# Fitting a helical minibinder to PCC8801_0196

A hydrophobic surface bordered by charges poses a double problem: a binder must cover the nonpolar side chains without stranding the polar groups beside them. The site on PCC8801_0196, a putative regulatory protein from Rippkaea orientalis, is of this kind, with aliphatic residues on its strands and arginines and acidic residues in the surrounding helices and loops.

Target sequence: MESIQLINIGFGNIVSANRVIAIVSPESAPIKRIITDARDRGQLVDATYGRRTRAVIITDSSHVVLSAIQPETVAHRFVVSKEAHANSN

Starting binder, 69 residues with three helices: QFYIYEVFANLREAAKTDPAARARLEENIGALERLIAMLKRRDEREGGKDQELKELIASFERQLAVVKQ

Co-folded model of the target and the binder:
């Protein structure tokens, strides 16, 4: 049985994989605006501990989580399931 | 330009047999729909000229279409 995964986003911070609706890079102006808006409404969780933001994680509750882990690495933790591996020959 | 990573595969699979997972998936679909709607309202309010924003919206809409299959 495949369970809901807990995803480590750095420095001991964990999010439930089933509450995440998007993982994006912080490089574009629209994404930076999403971050600023979340900060202004009190729903920004900064898990970078002062390091460069590399991933922006958006949740079902409109919280936005910033991580210093690259977005590919965070996303890979969602797809470490046997399904992703089974598609390789 | 936008790396929007698919995050729903395991939840979609669980939702086939688990009503709690299905309810969670439906909540996540609704949340993605609200995010898209908010971005579209911003694009419209700002004159519809921000191509980077349009690309972001399109990427989220593609993800939404996949999730709803």
């Amino acid at each position: 049985m495949e369970s809901i995964q807990l995803i480590n986003i750095g420095f001991g911070n964990i999010v439930s994989a089933n509450r995440v609706i998007a993982i994006v890079s912080p490089e574009s102006a629209p994404i930076k605006r999403i971050i600023t808006d979340a900060r202004d409404r009190g729903q920004l969780v900064d898990a970078t501990y002062g390091r460069r933001t590399r991933a922006v994680i958006i949740t079902d509750s409109s919280h936005v989580v910033l991580s210093a882990i690259q977005p590919e690495t965070v996303a890979h933790r969602f797809v470490v399931s046997k399904e992703a591996h089974a598609n390789s020959n | 330009q936008f790396y929007i990573y698919e995050v729903f595969a395991n939840l979609r699979e669980a939702a086939k047999t688990d009503p709690a997972a299905r309810a969670r998936l439906e909540e996540n679909i609704g949340a993605l729909e609200r995010l898209i709607a908010m971005l579209k309202r911003r694009d419209e309010r700002e004159g519809g000229k921000d191509q980077e924003l349009k690309e972001l919206i399109a990427s989220f809409e593609r993800q939404l279409a996949v999730v709803k299959q």

All structures and outcomes here were predicted by computation, and none was tested experimentally. Mutations were made only in the binder, and each mutant was compared with the template, meaning the best design up to that point.

## 1. A31->V

A31->V was predicted to be very unfavorable for binding. In helix 2, the binder's alanine had rested against target I21 and D60; with valine, no reliable pose emerged. The space probably suited a methyl group but not a branched side chain. The starting design remained the template.

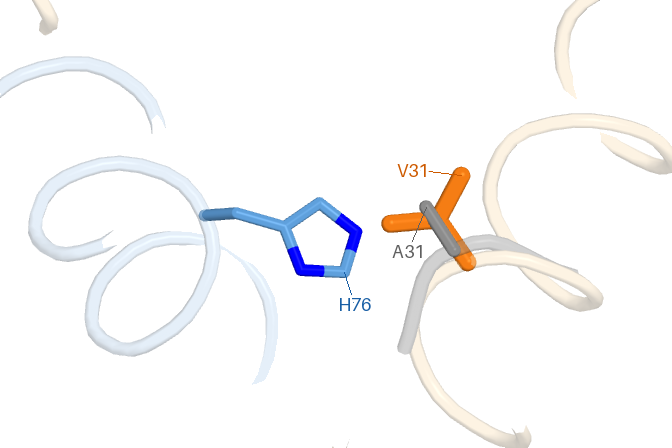
A31->V near target H76, with the old binder overlaid on the new pose, the old side chain gray, the new one orange and the target residue blue. Throughout, dashed lines are the polar contacts of just the one model drawn; a bond that most other predictions lack is treated as absent in the text.

## 2. F8->M + E52->Y

Applied to this binder, F8->M + E52->Y was predicted to be highly detrimental to binding. Binder F8 in helix 1 had touched target I21, and binder E52 in helix 3 had met target S28 and P30. The mutant could not be placed confidently. Losing the first ring or adding the second could each have spoiled the fit.

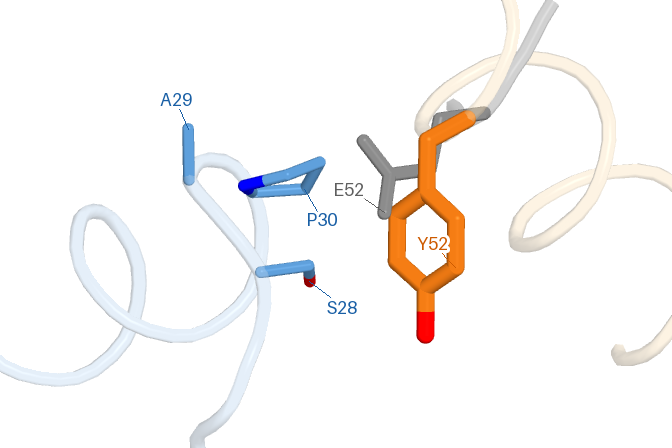
E52->Y with target S28, A29 and P30.

## 3. V7->I + E27->K

Carrying V7->I + E27->K, the binder was expected to bind more weakly than the template. In helix 1, isoleucine kept valine's contacts with target V20, I23 and F78 but exchanged I21 for A22. Lysine removed a like-charge pairing with target D60 yet found no stable partner. Binder F60 also lost target A22, suggesting disturbed packing.

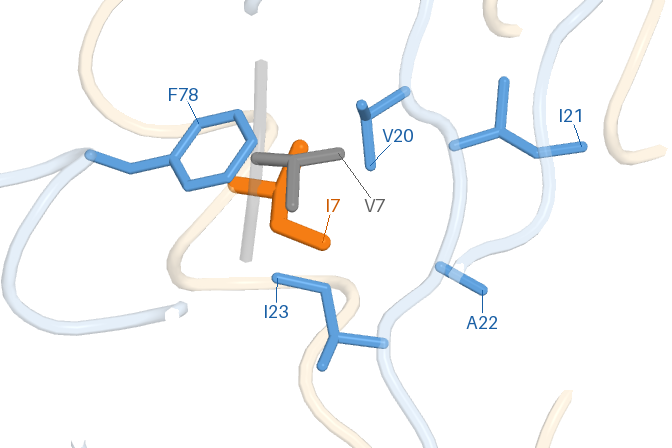
V7->I among target V20, I21, A22, I23 and F78.

## 4. R24->E + R34->H

R24->E + R34->H was computed to be strongly unfavorable for binding. In helix 2, binder R24 had lain against target N18, close to the positive R19, while binder R34 grazed target D60. Despite relieving that like-charge pairing, the mutant had no dependable pose. Removing positive charge near target D60 may have cost more.

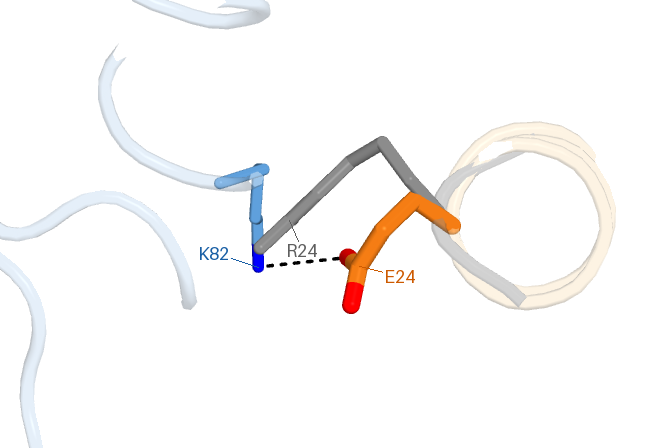
R24->E near target K82, with the old binder overlaid on the new pose.

## 5. N28->H + A31->V

In this binder, N28->H + A31->V was predicted to harm binding severely. Binder N28 in helix 2 had hydrogen-bonded to the backbone of target N18 and, like binder A31, touched target I21. No convincing complex remained. Because A31->V alone had done the same, this mutant said little about histidine.

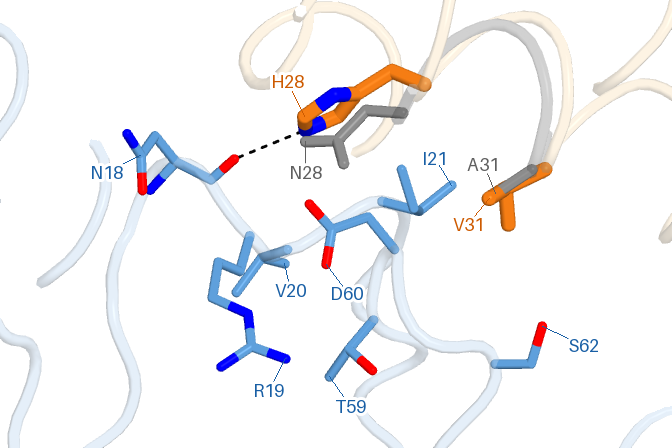
N28->H + A31->V with target N18, I21 and D60.

## 6. V7->I + N28->R

With V7->I + N28->R, the binder was modelled as weaker than the template. Arginine reached the backbone of target A17 and V20 as well as N18, and isoleucine added target A22. As in the earlier V7->I mutant, binder F60 lost target A22. Extra hydrogen bonds did not guarantee a better design.

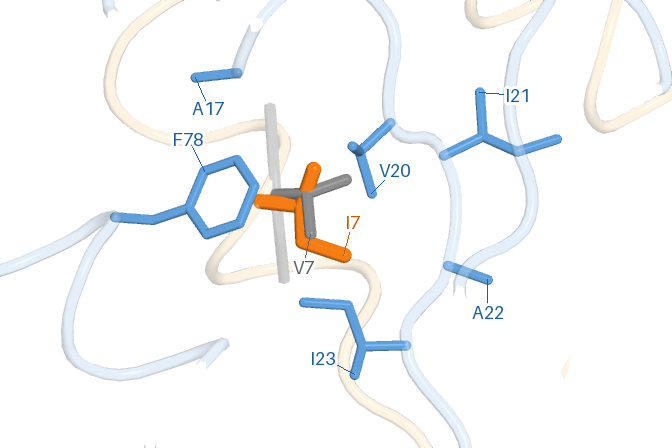
V7->I beside target V20, I21, A22, I23 and F78.

## 7. Q1->S

Q1->S was predicted to be favorable for binding, and this mutant became the template. Neither glutamine nor serine at the binder's N-terminus held a lasting target contact. Elsewhere, binder D18 came near target E2, pairing like charges. The contacts did not explain the gain.

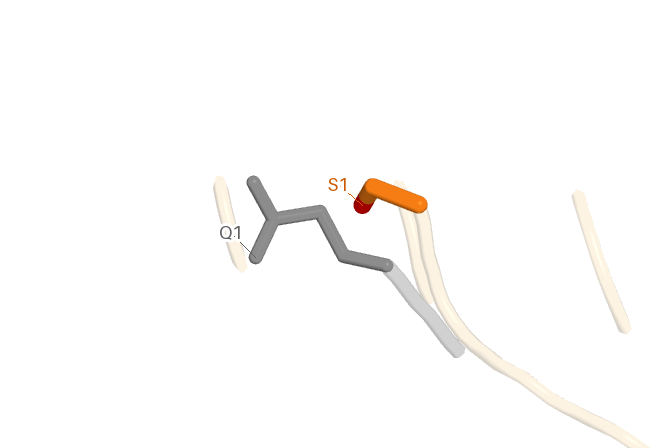
Q1->S, with no target residue close enough to draw.

## 8. D18->S + R24->K

Applied to the new template, D18->S + R24->K was predicted to be neutral for binding and was not kept. Serine removed a binder loop charge beside target E2. Lysine preserved the contact with target N18 and the salt bridge to target D60 that arginine made in this template. Binder R42 lost its bridge to target D37, while binder Y5 gained a hydrogen bond to target E72; these changes may have balanced.

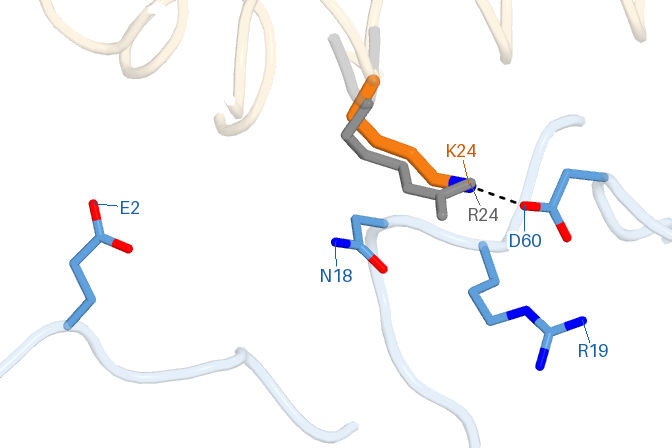
R24->K with target E2, N18, R19 and D60.

## 9. D18->S + E46->D

Carrying D18->S + E46->D, the binder was expected to bind about as well as the template, which stayed. Serine again removed the charge near target E2, while the shorter aspartate in helix 2 lost the salt bridge to target R33. Either the effects cancelled or neither mattered much.

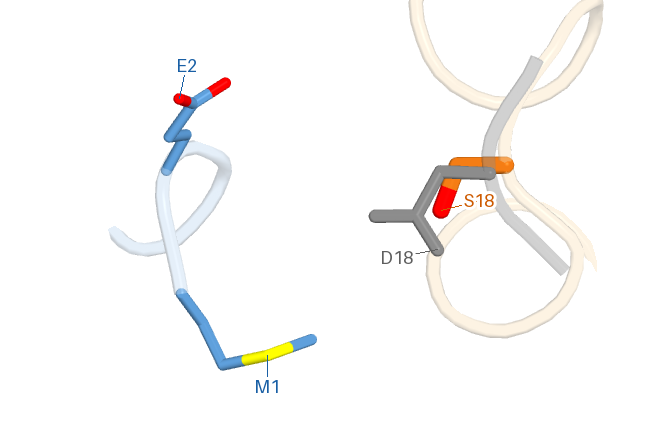
D18->S with target M1 and E2.

## 10. N28->L + E46->Y

N28->L + E46->Y was computed to be unfavorable for binding. Leucine lay against target N18, R19, I21 and D60, but its side chain could not replace asparagine's hydrogen bond to the target backbone. Tyrosine turned the salt bridge with target R33 into a hydrogen bond. Either polar loss could have contributed.

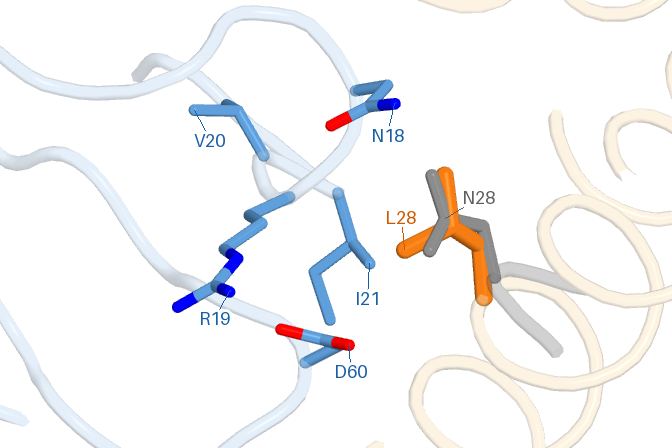
N28->L among target N18, R19, V20, I21 and D60.

## 11. Y3->M + V7->G

In this binder, Y3->M + V7->G was predicted to be very damaging to binding. Binder Y3, in the N-terminal loop, had only brushed target I23, V24 and S25, whereas binder V7 had nestled among target V20, I21, I23 and F78. The pose became uncertain. Glycine removes packing and destabilizes helices, making it a plausible cause, though it was not tested alone.

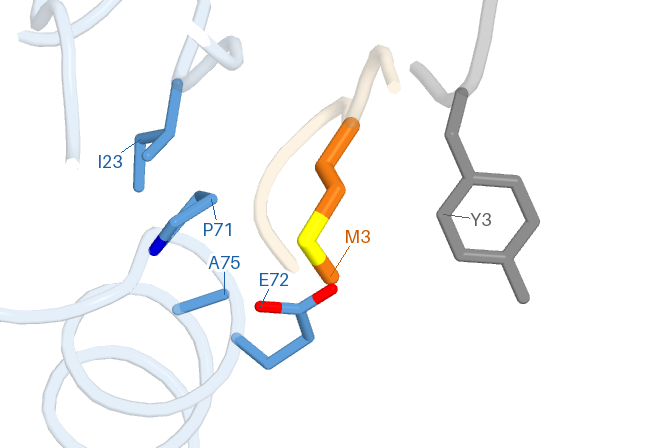
Y3->M with target I23, P71, E72 and A75, the old binder overlaid on the new pose.

## 12. A21->N + R24->Y

With A21->N + R24->Y, the binder was modelled as far weaker than the template. Binder A21 in helix 2 had grazed target E2, and binder R24 had formed a salt bridge to target D60. No trustworthy pose was found, perhaps because both replacements fitted poorly or because tyrosine lacked the positive charge.

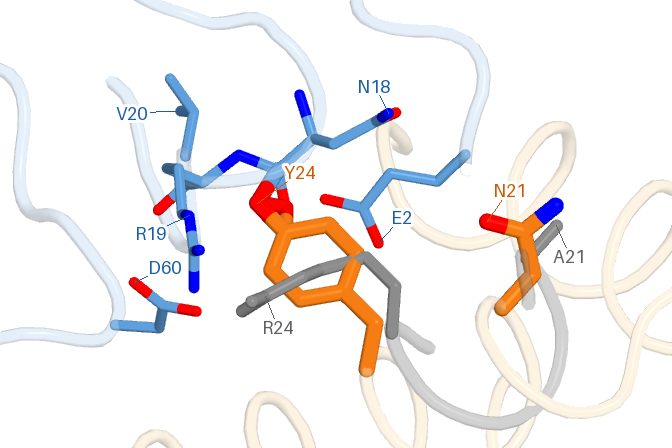
A21->N + R24->Y with target E2, N18, R19 and D60.

## 13. Y5->G + N28->K

Y5->G + N28->K was predicted to be neutral for binding and was not carried forward. In helix 1, glycine gave up tyrosine's backbone hydrogen bond with target I23 and its packing against I23, P71, E72 and A75. Lysine bonded to the backbone of target A17 and V20 instead of N18. The binder shifted, its S1 pairing with target S25 and its F2 meeting target V24, which may have compensated.

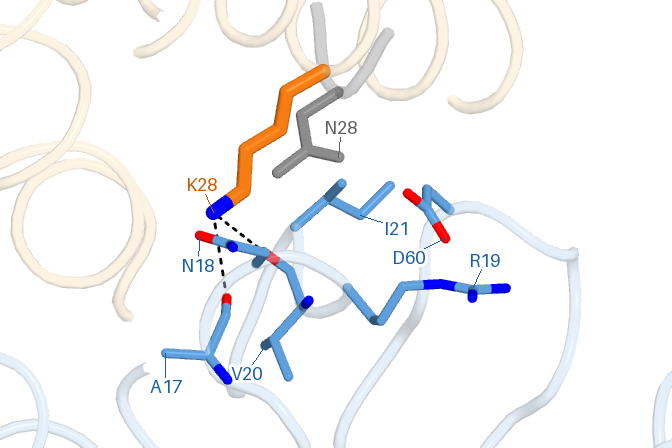
N28->K with target A17, N18, V20 and I21.

## 14. N10->G + R24->K

Applied to this binder, N10->G + R24->K was predicted to benefit binding, giving a new template. Glycine in helix 1 surrendered hydrogen bonds to target Q5 and the backbone of target F78, while lysine retained target N18 and the D60 salt bridge.

Binder Y3 replaced binder Y5 as the backbone partner of target I23, binder S1 paired with target S25, and binder F2 met target V24. This strand-like pairing may explain the gain. R24->K had been neutral alongside D18->S, but neither of the present mutations was tested alone.

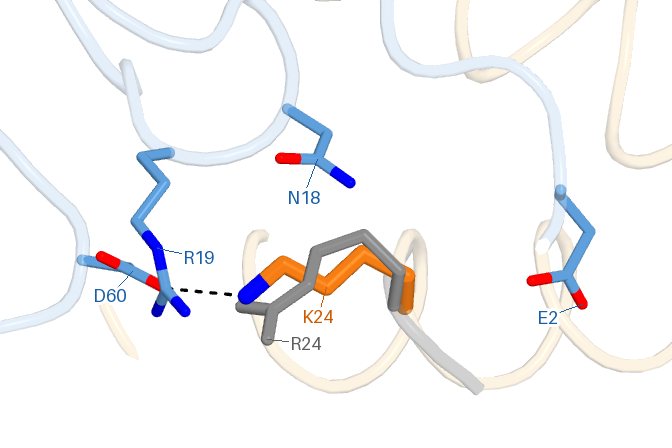
R24->K beside target E2, N18, R19 and D60.

## 15. N28->K

Carrying N28->K, the binder was expected to bind more weakly than the new template. Lysine again kept target I21 and traded the backbone of target N18 for that of A17 and V20. The compact asparagine apparently fitted better here. The earlier neutral result with Y5->G suggested that the cost of lysine depended on the rest of the binder.

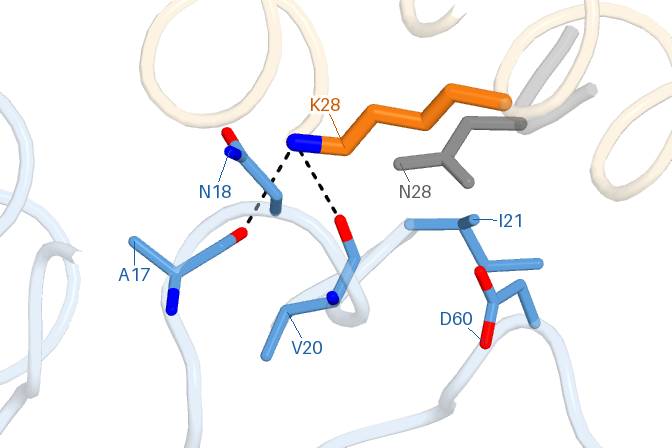
N28->K among target A17, N18, V20, I21 and D60.

## 16. E6->Y

E6->Y was computed to be unfavorable for binding. Both side chains touched target V79 from helix 1, and the mutant added a hydrogen bond between the backbone of binder G10 and target S3. The ring found no new partner, but the contacts left the decline unexplained.

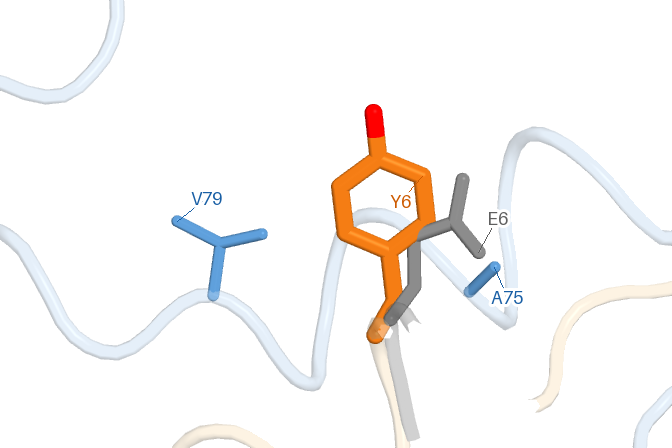
E6->Y with target A75 and V79.

## 17. D50->E

In this binder, D50->E was predicted to be neutral for binding, and the template stayed. The loop aspartate had just grazed target P30, whereas the longer glutamate formed a salt bridge with target R33. Binder E46 lost its own bridge to that arginine, so one acid seemed simply to replace another.

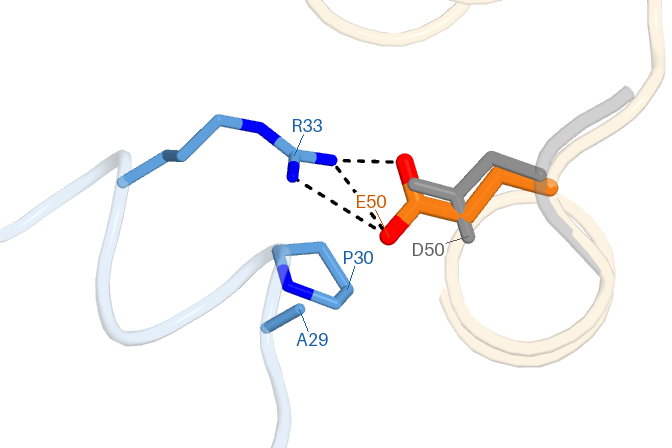
D50->E with target A29, P30 and R33.

## 18. K24->S + A31->R

With K24->S + A31->R, the binder was modelled as much weaker than the template. Serine could not maintain lysine's salt bridge to target D60, and arginine put a long, charged chain where alanine had fitted against target I21 and D60. No reliable pose survived. Crowding would agree with the A31->V result, although the lost bridge could also have mattered.

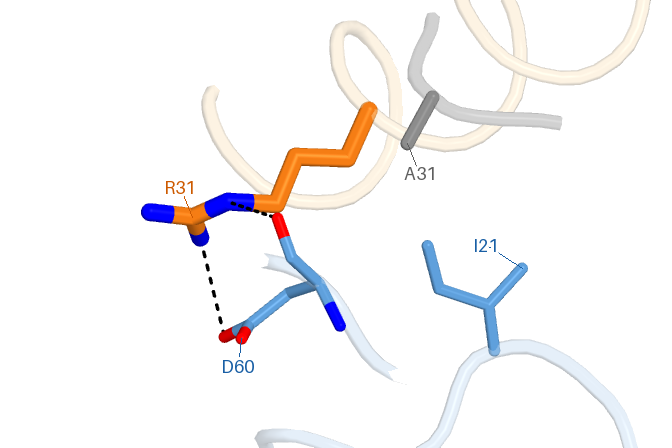
A31->R with target I21 and D60.

## 19. R42->W + D50->E

R42->W + D50->E was predicted to be slightly favorable for binding, and both mutations were kept. In helix 2, tryptophan exchanged arginine's salt bridge with target D37 for packing against target R33, I34 and D37. Binder E50 held no stable contact. Since D50->E alone had been neutral, the small gain probably came from the broad indole ring covering the target helix.

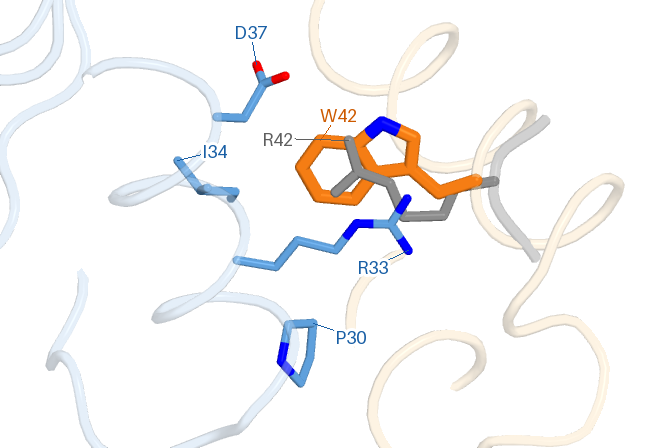
R42->W with target P30, R33, I34 and D37.

## What the target wants from a binder

The best design combined Q1->S + N10->G + R24->K + R42->W + D50->E. It ranked far above the start, and its interface was predicted with confidence.

Final sequence: SFYIYEVFAGLREAAKTDPAARAKLEENIGALERLIAMLKRWDEREGGKEQELKELIASFERQLAVVKQ

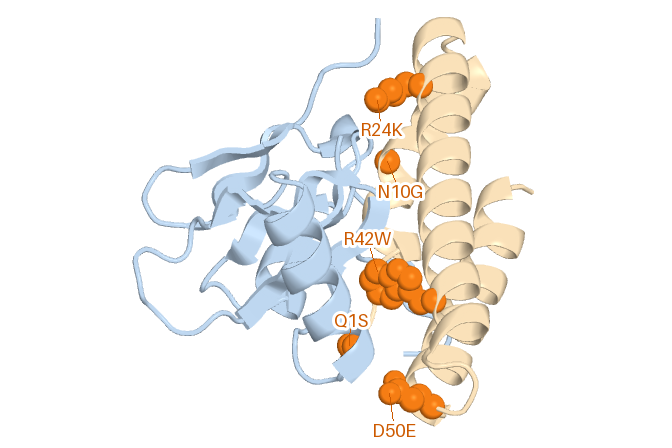
The final complex, with the target pale blue, the binder pale orange and side chains that differ from the start as orange spheres.

The predictions favored a closely fitted hydrophobic center, with binder V7, F8 and A31 gathered around target I21. Binder position 31 did best as alanine and position 7 as valine, although replacements at 7 always came with another mutation. Beside this center, they favored asparagine at binder position 28, bonded to the backbone of target N18, and lysine or arginine at position 24, facing target D60.

At one edge, the preferred design paired the backbone of binder S1 and Y3 with target S25 and I23. At the other, binder L39, L53 and L56 covered target P30, I31 and I34, with a modest apparent benefit from tryptophan at binder position 42. The salt bridge to target R33 seemed more negotiable.

The predictions argued against enlarging binder A31, replacing N28 or putting tyrosine at position 6 and, less directly, against changing V7 or removing the positive charge at 24. Overall, they favored side chains that matched the available space and polarity over those that merely added contacts.